Shaping a nanobody against the FaeA-like protein of Serratia marcescens

The starting design is a nanobody modelled against a helical stretch and a terminal loop of the FaeA-like protein. Every structure and outcome here comes from computation, with nothing measured.

Target: MALREMHSALVELSHNEKRKVEGEKQETWPGTRELAEQCDVDIYRARALLLKLVEQKLARKSEKRFHKSLRWLAINTRN

Starting nanobody: QVQLQESGGGLVQPGGSLRLSCAASGTIVSSVGMGWYRQAPGKERELVASISSSGNTYYAESVEGRFTISRDNVKNTLYLQMNSLKPEDTAMYYCRDFSTRSWGQGTQVTVSS

Folding the sequences together gives this model.
Amino acid sequence: MALREMHSALVELSHNEKRKVEGEKQETWPGTRELAEQCDVDIYRARALLLKLVEQKLARKSEKRFHKSLRWLAINTRN
Amino acid sequence: QVQLQESGGGLVQPGGSLRLSCAASGTIVSSVGMGWYRQAPGKERELVASISSSGNTYYAESVEGRFTISRDNVKNTLYLQMNSLKPEDTAMYYCRDFSTRSWGQGTQVTVSS
Repeated sequence: MALREMHSALVELSHNEKRKVEGEKQETWPGTRELAEQCDVDIYRARALLLKLVEQKLARKSEKRFHKSLRWLAINTRN
Repeated sequence: QVQLQESGGGLVQPGGSLRLSCAASGTIVSSVGMGWYRQAPGKERELVASISSSGNTYYAESVEGRFTISRDNVKNTLYLQMNSLKPEDTAMYYCRDFSTRSWGQGTQVTVSS
């Protein structure tokens, strides 16, 4: 439920045209604070949920922080 | 202002197929990220499928391999092709524009023998 809600938020933000998210440019990916705000959870819980999504191969984590925040990308399925 | 109108829902037997349509105005479906959500009675609304303007797609695990999201730029319409339908797919299905966060009014899909 909370995990599903976080995953949905990540997919929406990853597919949001206003962000112009680009797969190879990790600085463009959604950040932990933005995702926390969208799901109405604190940043520590958001990071825990996002790491769980990475474990389940539903998300990627950036290799470093950008503007003091890790970045996250939804793993697209087919097409 | 964006307006989204879903259609194509109905009553279908298990194993059947339906194609949902979401006619859009006030936006160009190929220029925005869009998706389909569904909500069964007593459950939270869940993301079923989405497509970015560049054509990247996502499908919920429960529908992977059975549903296909697509769009028709001439008709300015988003589609959800639903194959091998199961009773668990019974829900109100909603179209959503991710950039404006707009919703349609929904179309009912009922899968029952």

Numbering runs sequentially along each chain, without an antibody scheme. On the helical stretch, framework L47 rests on target S8 and V11, and Y37 hydrogen-bonds to target E12. CDR3 adds a salt bridge from R96 to E12 and lays F98 against target E12 and H15. In CDR2, S50 and S52 meet H15, while T57 and Y59 bond through their backbones to target T77 in the loop. Each new design is made from the best so far, the incumbent, and compared with it.

Q: Is G33S/Y59H predicted to bind the target less or more avidly than the starting design?

A: Less avidly. G33 in CDR1 only grazes target H15 and E17, while Y59 lies against target R78. The variant has no reliable pose, so either swap could be responsible.

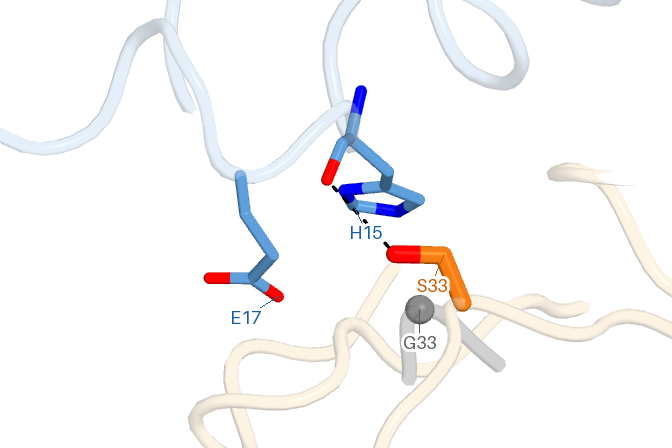
G33S near target H15 and E17, with the old side chain gray, the new one orange and target residues blue. These views use one predicted model apiece and draw its polar contacts as dashes; a bond that most other predictions lack is treated as absent in the text.

Q: Is S52A expected to increase affinity?

A: No, little change is expected, and the incumbent stays. Alanine sits against target H15 as serine does, suggesting that the hydroxyl is dispensable.

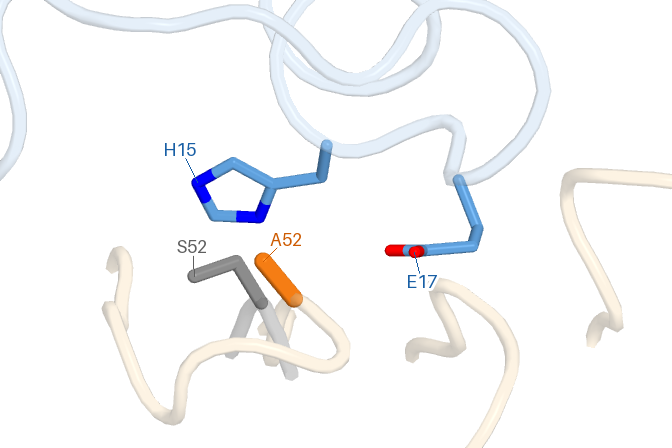
S52A beside target H15 and E17.

Q: Would S53K/Y59W strengthen the modelled grip?

A: No, it weakens it. S53 in CDR2 skims target E17, which might seem to welcome lysine, while tryptophan adds bulk where Y59 meets target R78. No dependable pose emerges to tell their effects apart.

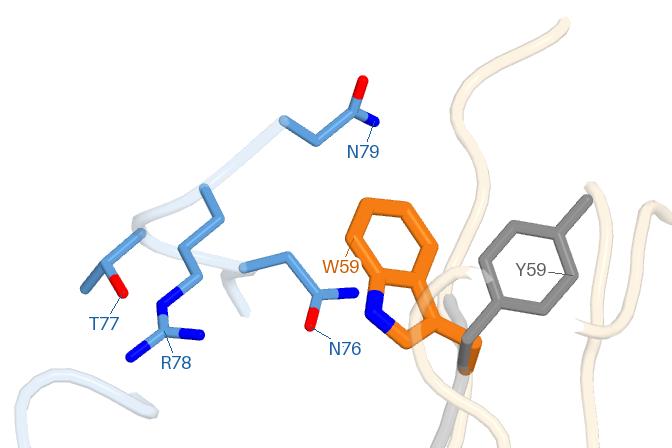
Y59W with target N76, T77, R78 and N79.

Q: Should Y59I bind less or more avidly?

A: More avidly, by prediction, and it becomes the incumbent. Isoleucine keeps the backbone hydrogen bond to target T77 but gives up the ring's contact with R78. A compact aliphatic group may fit this loop better, though the contacts show no clear gain.

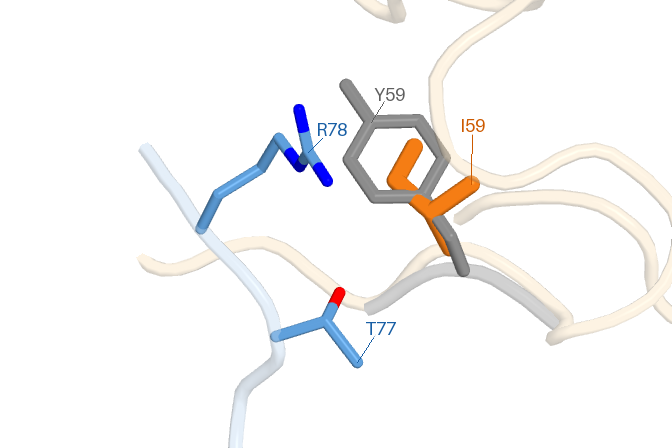
Y59I beside target T77 and R78.

Q: Is I51T/N56Q/F98Y expected to raise affinity?

A: Yes, a large increase is expected, and all three swaps carry forward. Y98 keeps phenylalanine's contacts with target E12 and H15 and also reaches N16, a polar neighbour that may suit tyrosine. In CDR2, position 51 still only brushes H15 and position 56 still leans on target N76. Binder S99 gains a backbone hydrogen bond to target K18, while the bonds from Y37 to target E12 and T57 to target R78 disappear. The credit belongs to the set.

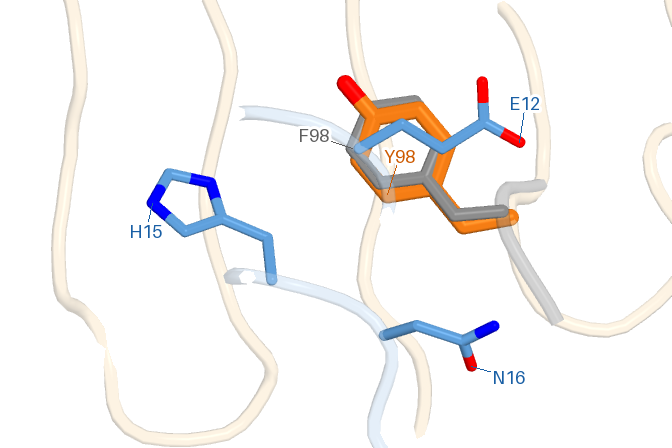
F98Y with target E12, H15 and N16.

Q: Would T57L/S99E tighten the predicted grip?

A: No, it loosens it. Leucine preserves the backbone pairing with target T77, and E99 in CDR3 trades serine's backbone bond to target K18 for a salt bridge. Other contacts appear, but Y98 leaves target N16 and V32 leaves target E17. An attractive charge pair need not improve the whole interface.

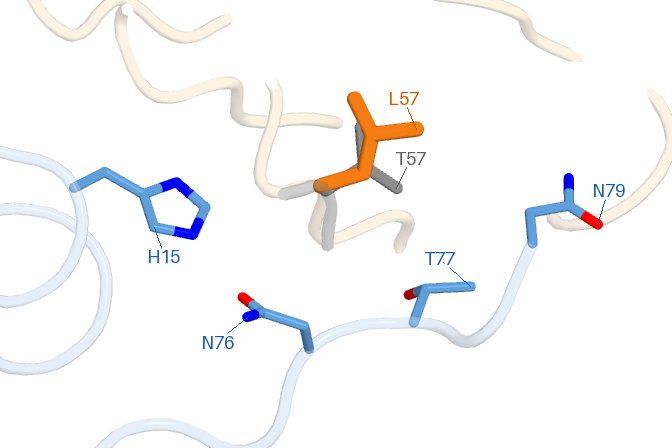
T57L among target H15, N76, T77 and N79.

Q: Does S31K/T57R bind less or more avidly in the model?

A: More avidly, giving a new incumbent. K31 in CDR1 remains at the fringe of target E17, and R57 keeps the same backbone pairing with target T77. Added positive charge might help near E17, but the contacts do not explain the gain.

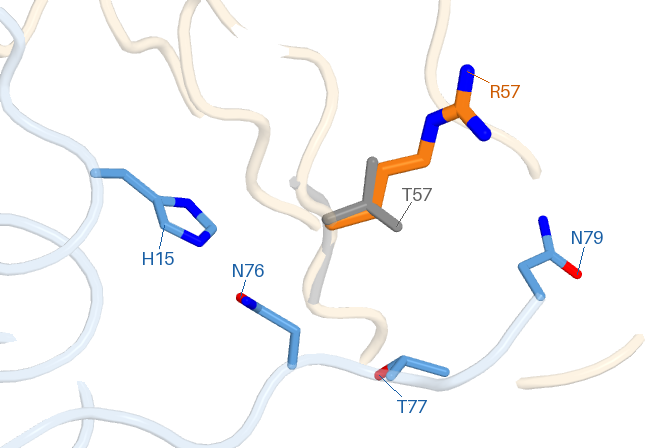
T57R among target H15, N76, T77 and N79.

Q: Is an increase in affinity expected from S52P/I59E?

A: No, a large decrease is expected, with no trustworthy pose. Proline constrains the backbone beside target H15, and glutamate puts a charge where I59 now nestles against target T77. Either could disturb CDR2.

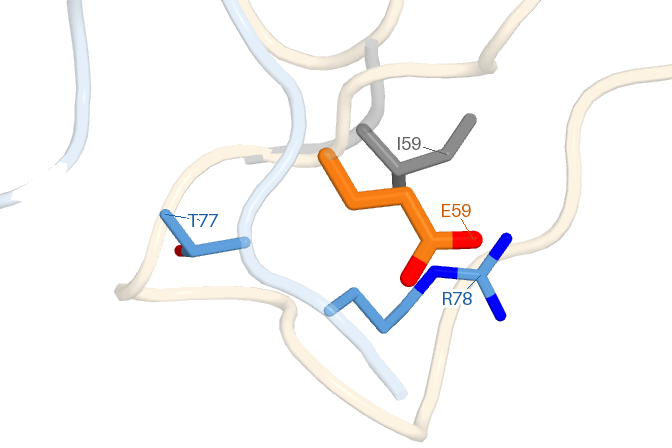
I59E near target T77 and R78.

Q: Would T51I/Y98F/S99E firm up the computed grip?

A: No, it weakens it greatly. Position 51 remains marginal to target H15. F98 keeps the incumbent's backbone bond to target N16 but no longer presses against that residue. E99 loses serine's hydrogen bonds to target K18 and this time forms no salt bridge, while binder I59 and E64 slip off target T77. A looser CDR3 is one plausible cause.

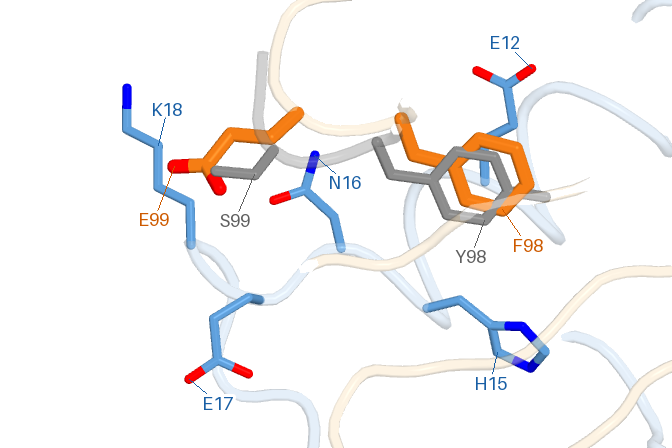
Y98F and S99E with target E12, H15, N16, E17 and K18.

Q: Is G33P/S52P/S99F predicted to bind less or more avidly?

A: Much less avidly, and its placement is uncertain. Prolines stiffen two positions near target H15, and phenylalanine lacks the hydroxyl that S99 offers target K18. Any of these could contribute.

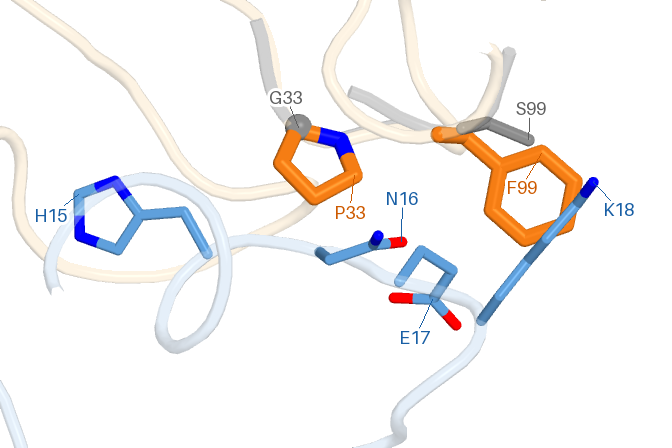
S99F and G33P laid onto the earlier pose, with target H15, N16, E17 and K18.

Q: Is S52L expected to improve affinity?

A: No, a steep fall is expected, and no convincing pose remains. Since alanine is tolerated here and leucine alone is so costly, the space against target H15 probably admits only a small side chain.

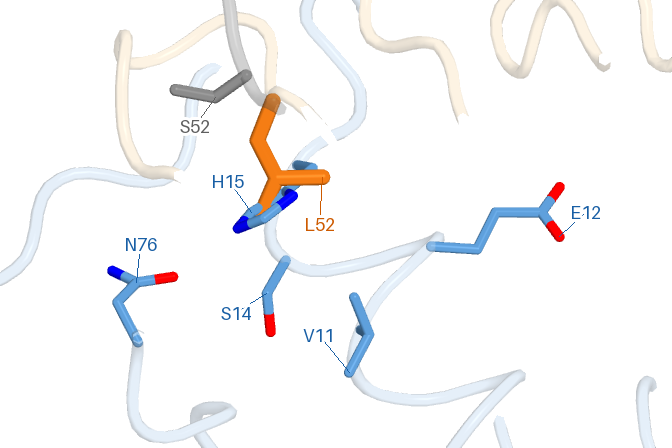
S52L laid onto the earlier pose, with target V11, E12, S14, H15 and N76.

Q: Would R57Y/Y98V strengthen the modelled hold?

A: No, it weakens it sharply, leaving the pose unresolved. Valine is probably too short to span target E12, H15 and N16 as Y98 does. Position 57, which pairs with target T77, changes too, so the blame cannot be divided.

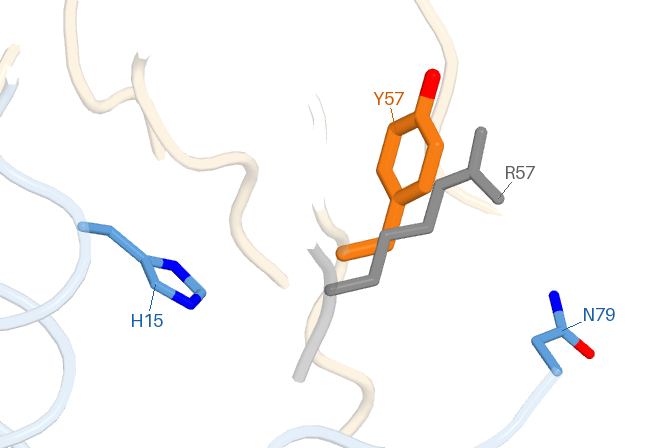
R57Y laid onto the earlier pose, near target H15 and N79.

Q: Should G33Y/T51F bind less or more avidly?

A: Far less avidly, the prediction says. Both small residues lie at the edge of target H15, and aromatic rings could crowd it or distort the nanobody. Without a reliable pose, that remains an inference.

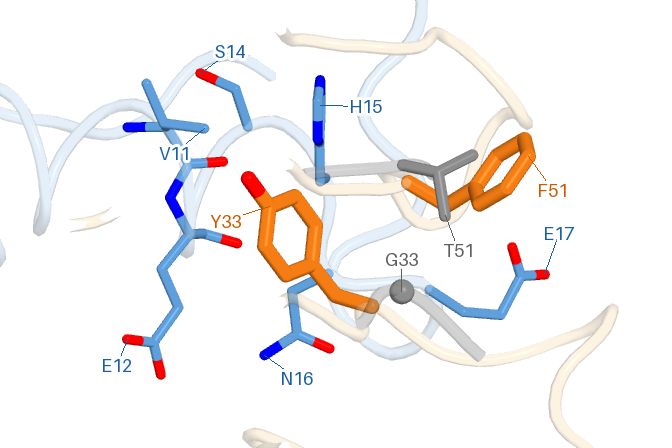
G33Y and T51F laid onto the earlier pose, with target V11, E12, S14, H15, N16 and E17.

Q: Is V32Y/R57Y expected to increase affinity?

A: No, a large decrease is expected, with no settled pose. V32 in CDR1 now hardly reaches target E17, and R57 runs along target T77. Tyrosine at 57 is suspect a second time, but again has company.

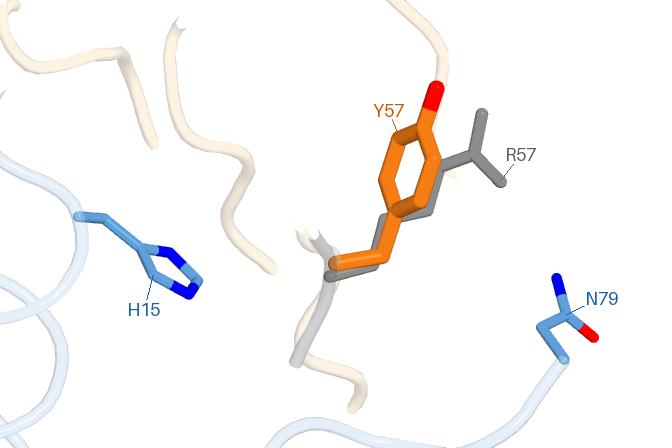
R57Y laid onto the earlier pose, beside target H15 and N79.

Q: Would S99N strengthen the predicted grip?

A: No, it stays roughly where it was, and the incumbent keeps serine. Asparagine loses the backbone bond to target K18 but still hydrogen-bonds to that residue and rests against it. Either small, neutral, polar side chain seems adequate.

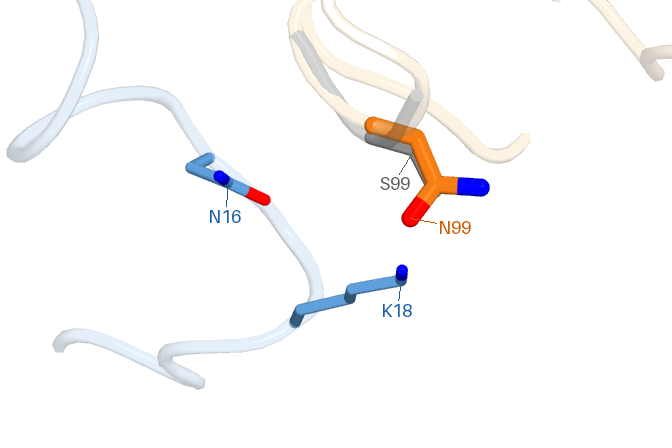
S99N with target N16 and K18.

Q: Is S50Y/R57Y/Y58N computed to bind less or more avidly?

A: Much less avidly, with no credible pose. The swaps replace the serine that bonds to target H15, put a ring beside target T77, and remove the ring covering target H7 and V11. Each could plausibly upset CDR2.

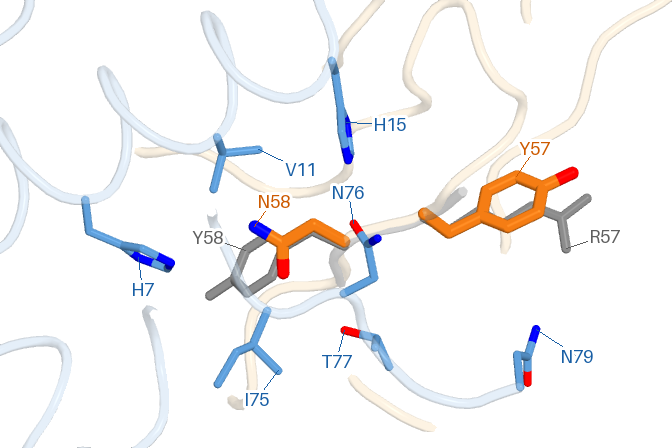
Y58N and R57Y laid onto the earlier pose, with target H7, V11, H15, I75, N76, T77 and N79.

The best design overall carries S31K/I51T/N56Q/T57R/Y59I/F98Y. It has a confidently modelled interface and is predicted to bind far better than the start.

Its sequence: QVQLQESGGGLVQPGGSLRLSCAASGTIVSKVGMGWYRQAPGKERELVASTSSSGQRYIAESVEGRFTISRDNVKNTLYLQMNSLKPEDTAMYYCRDYSTRSWGQGTQVTVSS

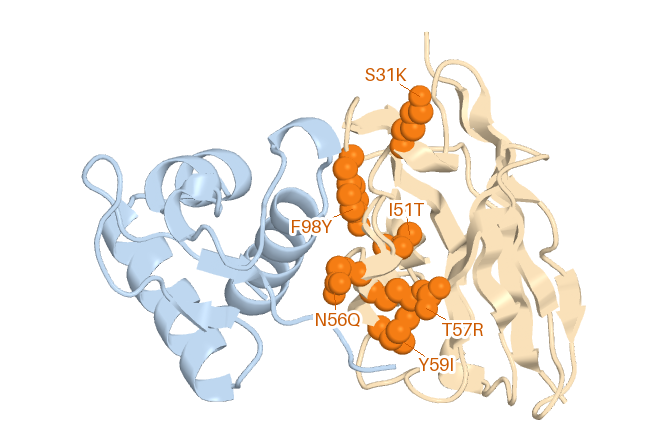
The final complex, with the target pale blue, the binder pale orange and side chains that differ from the start as orange spheres.

What does this target want? Along its helical stretch, the predictions favor binder L47 and Y58 covering target V11, R96 countering target E12, and tyrosine at 98 spanning E12, H15 and N16. Around target H15 they favor small residues, with S50 supplying a hydrogen bond and serine or alanine at 52. Target K18 is suited by serine or asparagine at 99. At the target's terminal loop, the favored design bonds Q56 to N76 and holds T77 through the backbones of 57 and 59, with arginine and isoleucine as their side chains.

The clearest thing to avoid is bulk at 52. The predictions also disfavor designs with proline at 52, a replacement for G33, tyrosine at 57 or glutamate at 99, though those swaps appear only in combinations.